Mutating a minibinder against the ATP synthase delta subunit

The target is the ATP synthase F1 delta subunit from unclassified Candidatus Saccharibacteria.

Target sequence: MAGAISRRKLSQYVADRLAEGESNGMVLRELAAYLIETHRQREAELIIRDVETALLARGMAAATVTSARPLSEDAKKSLETFIKSQYEGIERVALKEQIDTSLIGGMRLKLPDKQLDASVKTRLEKLGA

Starting binder: QDNFEAVISFVEQLRYYIKRLKKNPKELAPAVIAIIRLLGPFFGFDDEEYEKFLKKMREKYLQ

Co-folded model of the target and the binder:
Amino acid sequence: MAGAISRRKLSQYVADRLAEGESNGMVLRELAAYLIETHRQREAELIIRDVETALLARGMAAATVTSARPLSEDAKKSLETFIKSQYEGIERVALKEQIDTSLIGGMRLKLPDKQLDASVKTRLEKLGA
Amino acid sequence: QDNFEAVISFVEQLRYYIKRLKKNPKELAPAVIAIIRLLGPFFGFDDEEYEKFLKKMREKYLQ
Repeated sequence: MAGAISRRKLSQYVADRLAEGESNGMVLRELAAYLIETHRQREAELIIRDVETALLARGMAAATVTSARPLSEDAKKSLETFIKSQYEGIERVALKEQIDTSLIGGMRLKLPDKQLDASVKTRLEKLGA
Repeated sequence: QDNFEAVISFVEQLRYYIKRLKKNPKELAPAVIAIIRLLGPFFGFDDEEYEKFLKKMREKYLQ
């Protein structure tokens, strides 16, 4: 009983270290070692989901965009601004780009608590912007 | 390269390190010691128990 740190506590400590600016590689390597030593490797996806949620409270939004082609720098900047608008108090966006050539003309944006398809947004307008 | 962190999601990075560390047990001990030091106050260890545990981990994974 004693050795099992709850997923919530573990995720909060990992998020703390990432938000303080420790390298992703160092922090995630340490997490991997802990999971191996405690035989909890099967929790990896759940733990990361909780880490990403905890990072929101710490001003950091981790997001993944999937598109058929690489996004231009302008598109990435627009996406970062949109992501910051989805949460209060976000200071940094960690945007990971994935390419999936099977997508037809759209993009998929995954945020810690939701996924948005296709016309990620332009809620604005139809007018030109 | 910097691409590893910029292109790979957190879960993919975690899976990569799980695979790598299982193949290289000697790399485990420093990482386990680091995370346990971070979490130690919540395990209820006193300082002497931390030292014994760290010594055991070094002996198990380091030469």

All structures and outcomes here are a model's predictions, plausible but unverified by experiment.

1. Q: What happens if the binder changes glutamine 13 to tryptophan, tyrosine 17 to glutamine and lysine 22 to methionine? A: The predicted effect is negative relative to the reference, the best design so far and here the starting binder. The original side chains lie against the target's Gly25, Leu28, Arg29 and Ile36. The mutant has no reliable placement, so the cause is unclear.

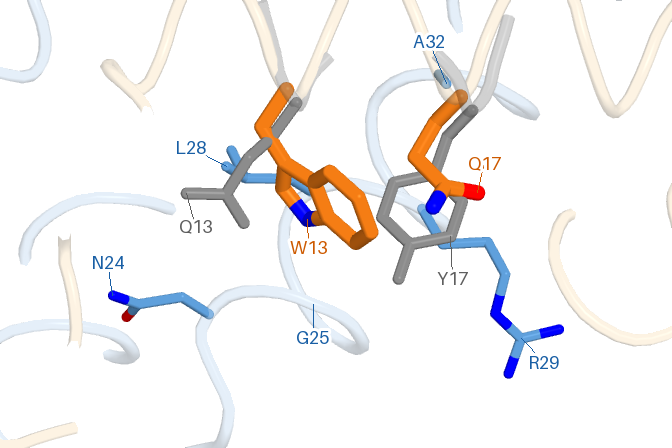
Tyrosine 17 to glutamine and glutamine 13 to tryptophan near target Gly25, Leu28 and Arg29, with old side chains gray, new ones orange and target residues blue. Each close-up shows one of several predicted models, with close polar atoms joined by dashes; the discussion ignores those that don't recur across predictions.

2. Q: What about tyrosine 17 to histidine, isoleucine 18 to alanine and valine 32 to alanine? A: This is predicted to be very damaging. All three shrink, probably removing packing along the target helix running from Gly25 to Glu37, and the model cannot settle on a pose.

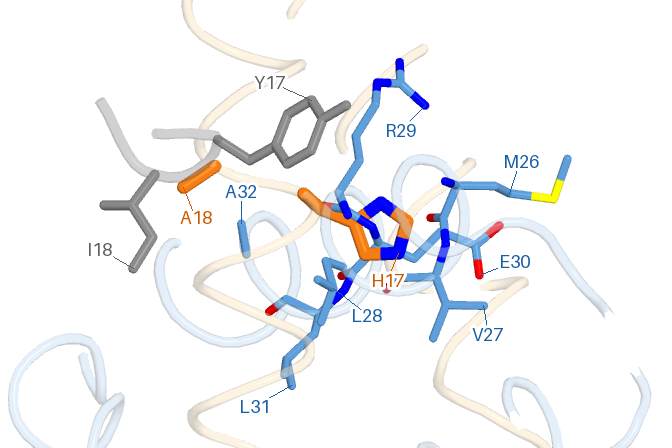
Tyrosine 17 to histidine and isoleucine 18 to alanine, overlaid on the reference pose near target Leu28, Arg29 and Ala32.

3. Q: How do valine 7 to phenylalanine and phenylalanine 10 to arginine fare? A: The mutant is far inferior by the score. Binder Val7 has no lasting contact, but Phe10 sits among target Leu18, Leu28, Ile48 and Leu55. A long, charged arginine may fit poorly there, though no dependable pose shows it.

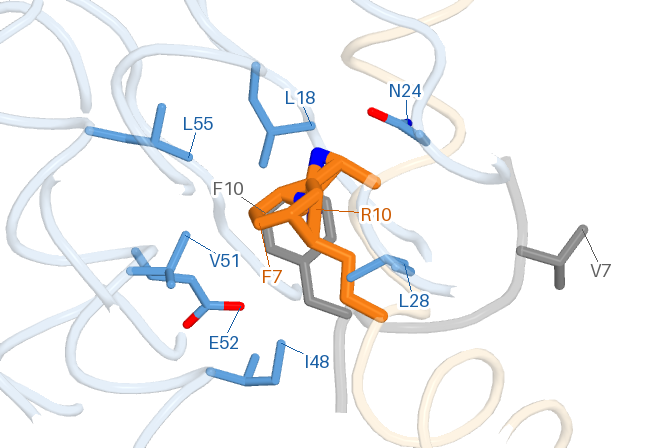
Phenylalanine 10 to arginine and valine 7 to phenylalanine, with target Leu28, Ile48 and Glu52.

4. Q: And leucine 14 to aspartate with leucine 39 to phenylalanine? A: The predicted effect is strongly negative, and the binder's position becomes uncertain. Its Leu14 fills a nonpolar pocket of target Leu31, Ala32, Leu35, Ala44 and Ile48, where burying a charge is likely costly. The larger ring at 39 may also contribute.

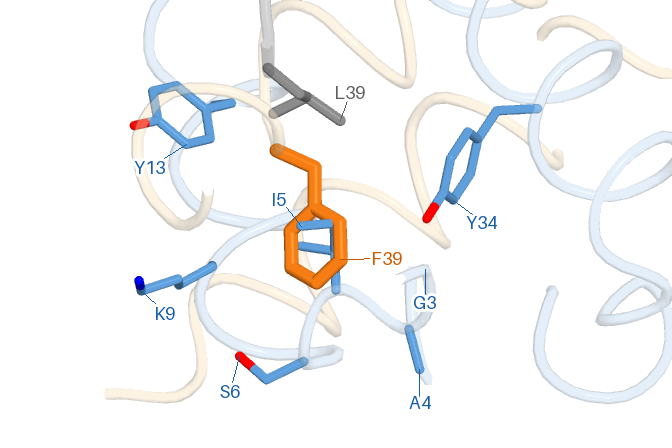
Leucine 39 to phenylalanine, overlaid on the reference pose near target Ile5, Tyr13 and Tyr34.

5. Q: What comes of glutamate 12 to leucine and isoleucine 18 to leucine? A: The pair is predicted to be highly damaging, with no convincing pose. Leucine cannot keep the salt bridge from binder Glu12 to target Lys96. At 18, different branching might upset the fit against target Ala32, Ile36 and Gln41.

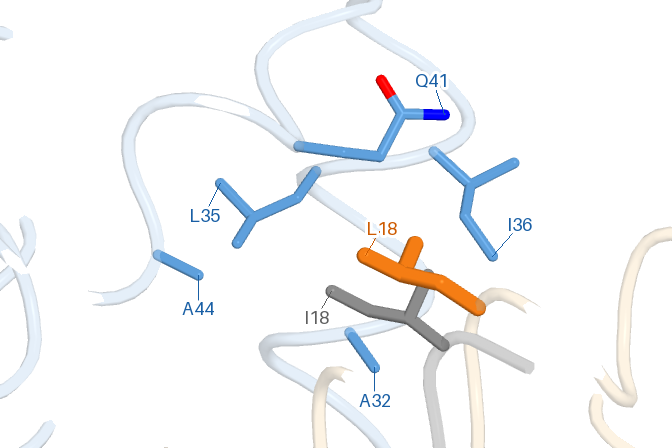
Isoleucine 18 to leucine, overlaid on the reference pose near target Ala32, Ile36 and Gln41.

6. Q: Suppose we change phenylalanine 10 to tyrosine, alanine 34 to leucine and tyrosine 61 to serine? A: The result is inferior by the score. Binder Tyr10 retains only Ile48 and Glu52 as target partners, and Ser61 loses the hydrogen bond to target Glu37. A backbone hydrogen bond from binder Glu27 to target Arg29 also disappears. Leu34's added packing against target Glu30 apparently cannot compensate.

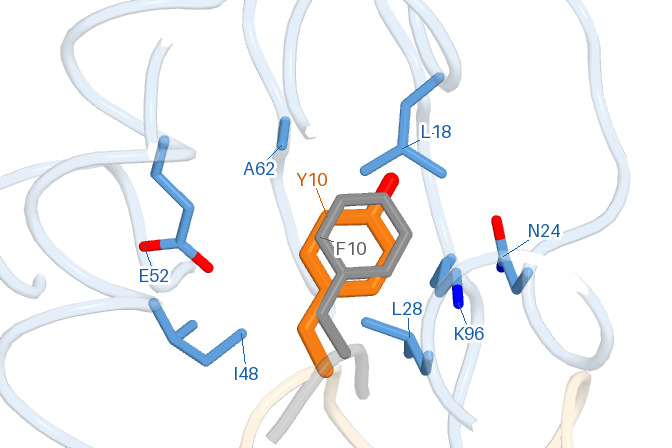
Phenylalanine 10 to tyrosine, with target Leu28, Ile48 and Glu52.

7. Q: What do lysine 22 to glutamate, leucine 38 to serine and phenylalanine 42 to tyrosine do? A: They are predicted to be highly advantageous, and this mutant becomes the reference. Each keeps its packing partner and adds hydrogen bonding: binder Glu22 to target Gln41, Ser38 to target Tyr13, and Tyr42 to target Asp16 and the Gln12 backbone. Satisfying polar groups while preserving packing probably explains the gain, which belongs to the three together.

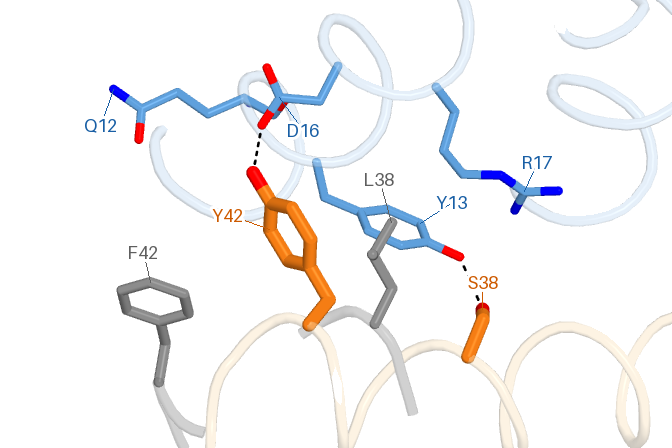
Phenylalanine 42 to tyrosine and leucine 38 to serine near target Gln12, Tyr13 and Asp16, with the old binder overlaid on the new pose.

8. Q: How about leucine 14 to lysine, leucine 28 to proline and tyrosine 61 to aspartate? A: The predicted effect is severely negative. No trustworthy pose emerges, but each mutation is suspect. Lysine brings charge to the nonpolar pocket, proline can disrupt the binder's second helix, and aspartate may repel target Glu37.

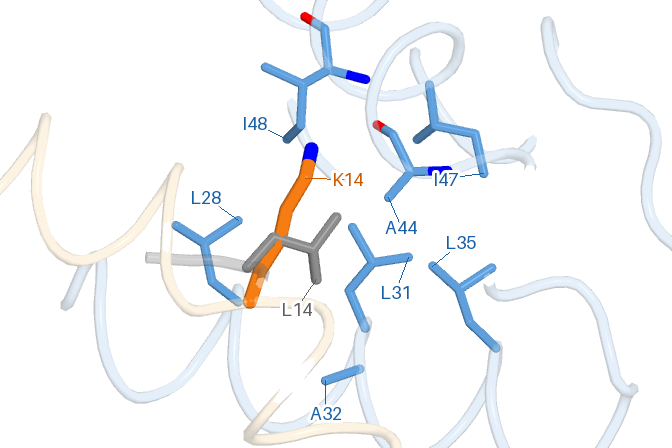
Leucine 14 to lysine, overlaid on the reference pose near target Leu31, Leu35 and Ile48.

9. Q: What follows from glutamate 27 to aspartate, leucine 39 to glutamine and tyrosine 42 to aspartate? A: This mutant is far inferior by the score. Binder Asp27 only grazes target Arg29, and Gln39 keeps target Tyr13 but loses Ile5 and Tyr34. Asp42 gives up the tyrosine's packing and hydrogen bonds, perhaps also disfavored by the like charge of target Asp16.

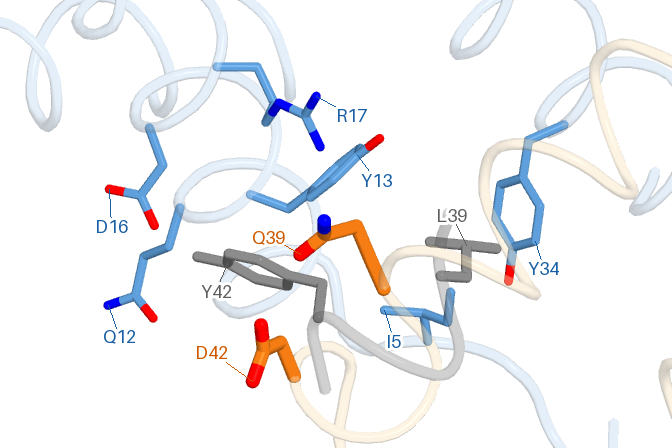
Leucine 39 to glutamine and tyrosine 42 to aspartate, with target Ile5, Tyr13, Asp16 and Tyr34.

10. Q: What if we change tyrosine 17 to leucine and leucine 21 to glycine? A: The combination is predicted to be very damaging and cannot be placed reliably. It removes the ring lying over target Gly25, Leu28 and Arg29, and the side chain covering Ala32 and Ala33. Glycine may also loosen the binder's first helix.

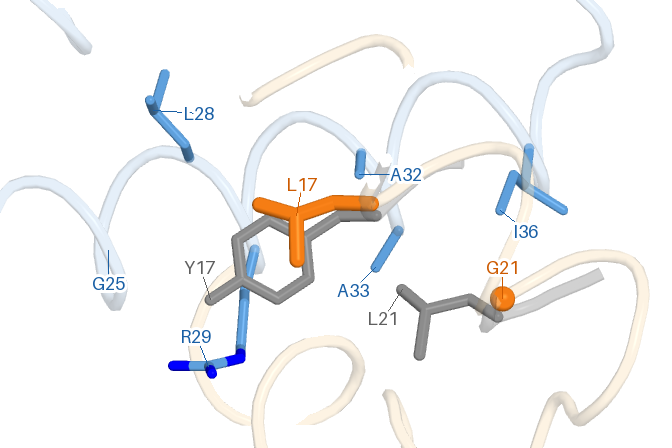
Tyrosine 17 to leucine and leucine 21 to glycine, with target Leu28, Arg29, Ala32 and Ala33.

11. Q: And serine 9 to leucine, leucine 21 to glutamate and leucine 28 to methionine? A: The predicted effect is strongly negative, leaving the pose unresolved. Binder Ser9 hardly reaches the target, whereas the two leucines cover target Ala32, Ala33 and Ile36. That nonpolar patch seems a poor home for glutamate.

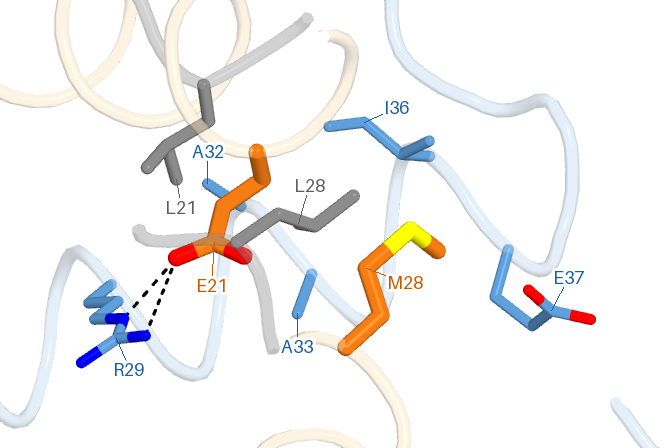
Leucine 21 to glutamate and leucine 28 to methionine, with target Ala32, Ala33 and Ile36.

12. Q: How do leucine 21 to glycine, isoleucine 35 to valine and serine 38 to alanine compare? A: They are far inferior by the score, with no credible pose. Beyond emptying position 21, they trim the side chain contacting target Tyr13, Glu30 and Tyr34, and delete the hydroxyl that bonds to Tyr13. These losses may add up.

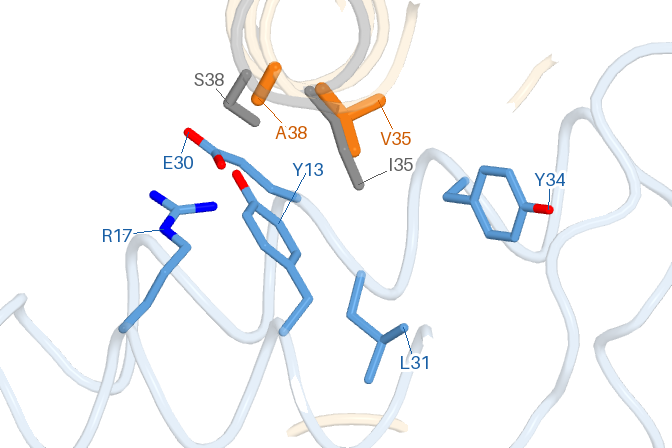
Isoleucine 35 to valine and serine 38 to alanine, with target Tyr13, Glu30 and Tyr34.

13. Q: What about alanine 34 to lysine, tyrosine 42 to histidine and glutamate 49 to histidine? A: This is predicted to be damaging. Binder Lys34 gains a salt bridge to target Glu30, and His49 rests against target Gly3. However, His42 keeps only its packing with target Tyr13, and the lost hydrogen bonds plausibly outweigh those additions.

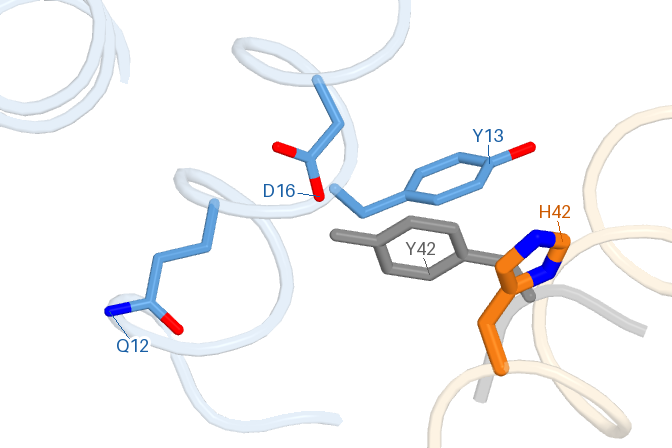
Tyrosine 42 to histidine, with target Gln12, Tyr13 and Asp16.

14. Q: What happens with glutamate 12 to aspartate, leucine 21 to glycine and tyrosine 61 to valine? A: The predicted effect is sharply negative. The shorter binder Asp12 no longer reaches target Lys96 or Gln98, Gly21 leaves target Ala32 and Ala33, and Val61 cannot hydrogen bond to target Glu37. Thinning three parts of the interface probably accounts for the drop.

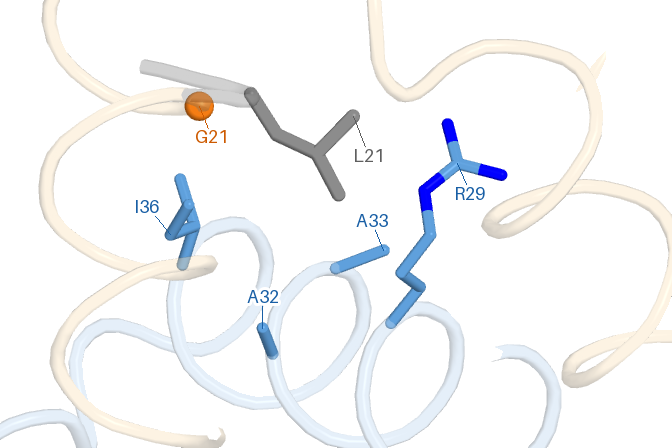
Leucine 21 to glycine, with target Ala32, Ala33 and Ile36.

15. Q: How do phenylalanine 4 to glutamate, leucine 39 to methionine and phenylalanine 45 to tyrosine fare? A: The mutant is superior by the score and becomes the reference. Binder Met39 preserves contact with target Ile5, Tyr13 and Tyr34, position 4 stays clear of the target, and Tyr45 lets go of Ile5. The benefit may be indirect, since binder Asp47 now forms a salt bridge with target Lys9 and Glu49 meets Ile5.

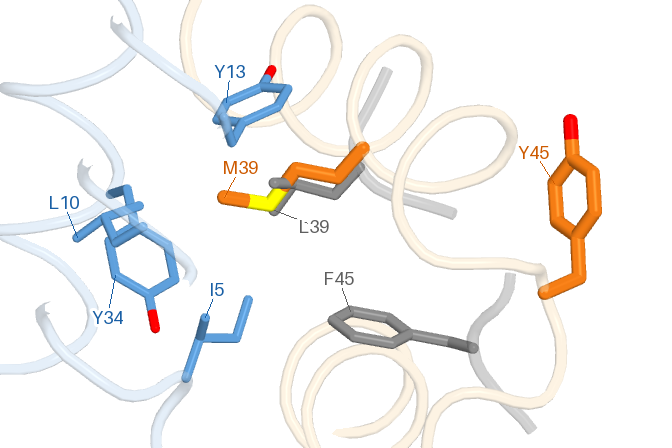
Leucine 39 to methionine and phenylalanine 45 to tyrosine, with target Ile5, Tyr13 and Tyr34.

16. Q: What comes of isoleucine 8 to glycine and phenylalanine 10 to asparagine? A: The pair is predicted to be advantageous and is carried forward. Binder Asn10 sheds most of the ring's packing but keeps target Ile48 and hydrogen bonds to Asn24 and Glu52. Gly8 remains peripheral, and Glu12 loses its salt bridge to target Lys96. A compact amide may suit this site's polar rim better than arginine or tyrosine, though glycine could share the credit.

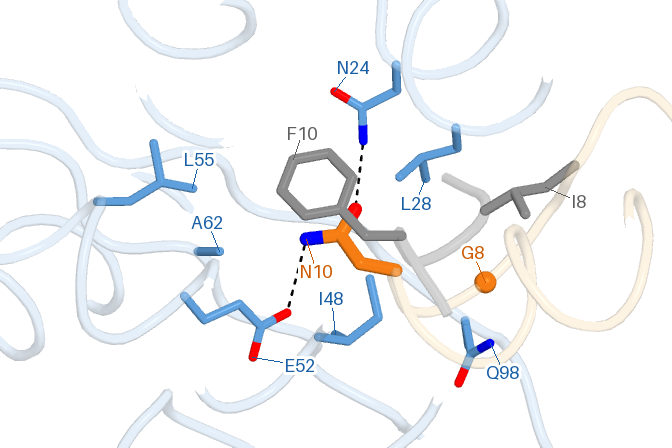
Phenylalanine 10 to asparagine and isoleucine 8 to glycine, with target Asn24, Ile48 and Glu52.

The best design combines mutants 7, 15 and 16. It is far superior to the start by the score, with a confidently predicted interface.

Final binder: QDNEEAVGSNVEQLRYYIKRLEKNPKELAPAVIAIIRSMGPYFGYDDEEYEKFLKKMREKYLQ

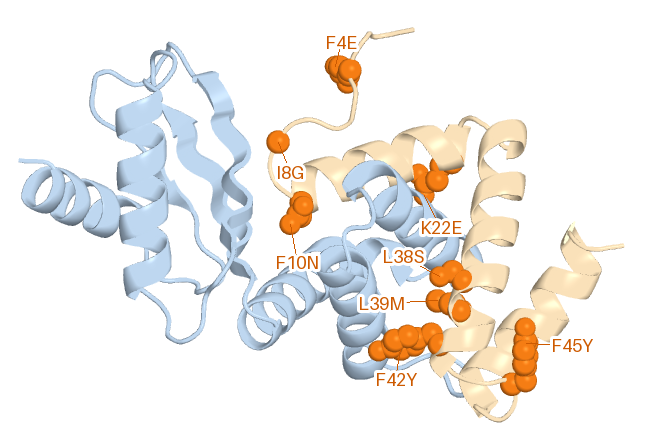
The final complex, with the target pale blue, the binder pale orange and side chains that differ from the start as orange spheres.

What does this target want? The predictions favor a nonpolar core edged with hydrogen bonds, although mutations always came in groups, so individual preferences are inferences. On the binder's first helix, they favor Leu14 in the pocket between target Leu31, Leu35 and Ile48, with Tyr17, Ile18 and Leu21 covering the target helix around Ala32. On the second, Leu28, Ile35 and a nonpolar leucine or methionine at 39 extend the packing toward target Tyr13 and Tyr34.

Around that core, they favor polar side chains that reach a target partner: Asn10 for Asn24 and Glu52, Glu12 for Gln98, Glu22 for Gln41, Ser38 for Tyr13, Tyr42 for Asp16 and Tyr61 for Glu37. They disfavor charge at binder positions 14 and 21, shrinking the core side chains, and replacing the tyrosines at 17, 42 and 61.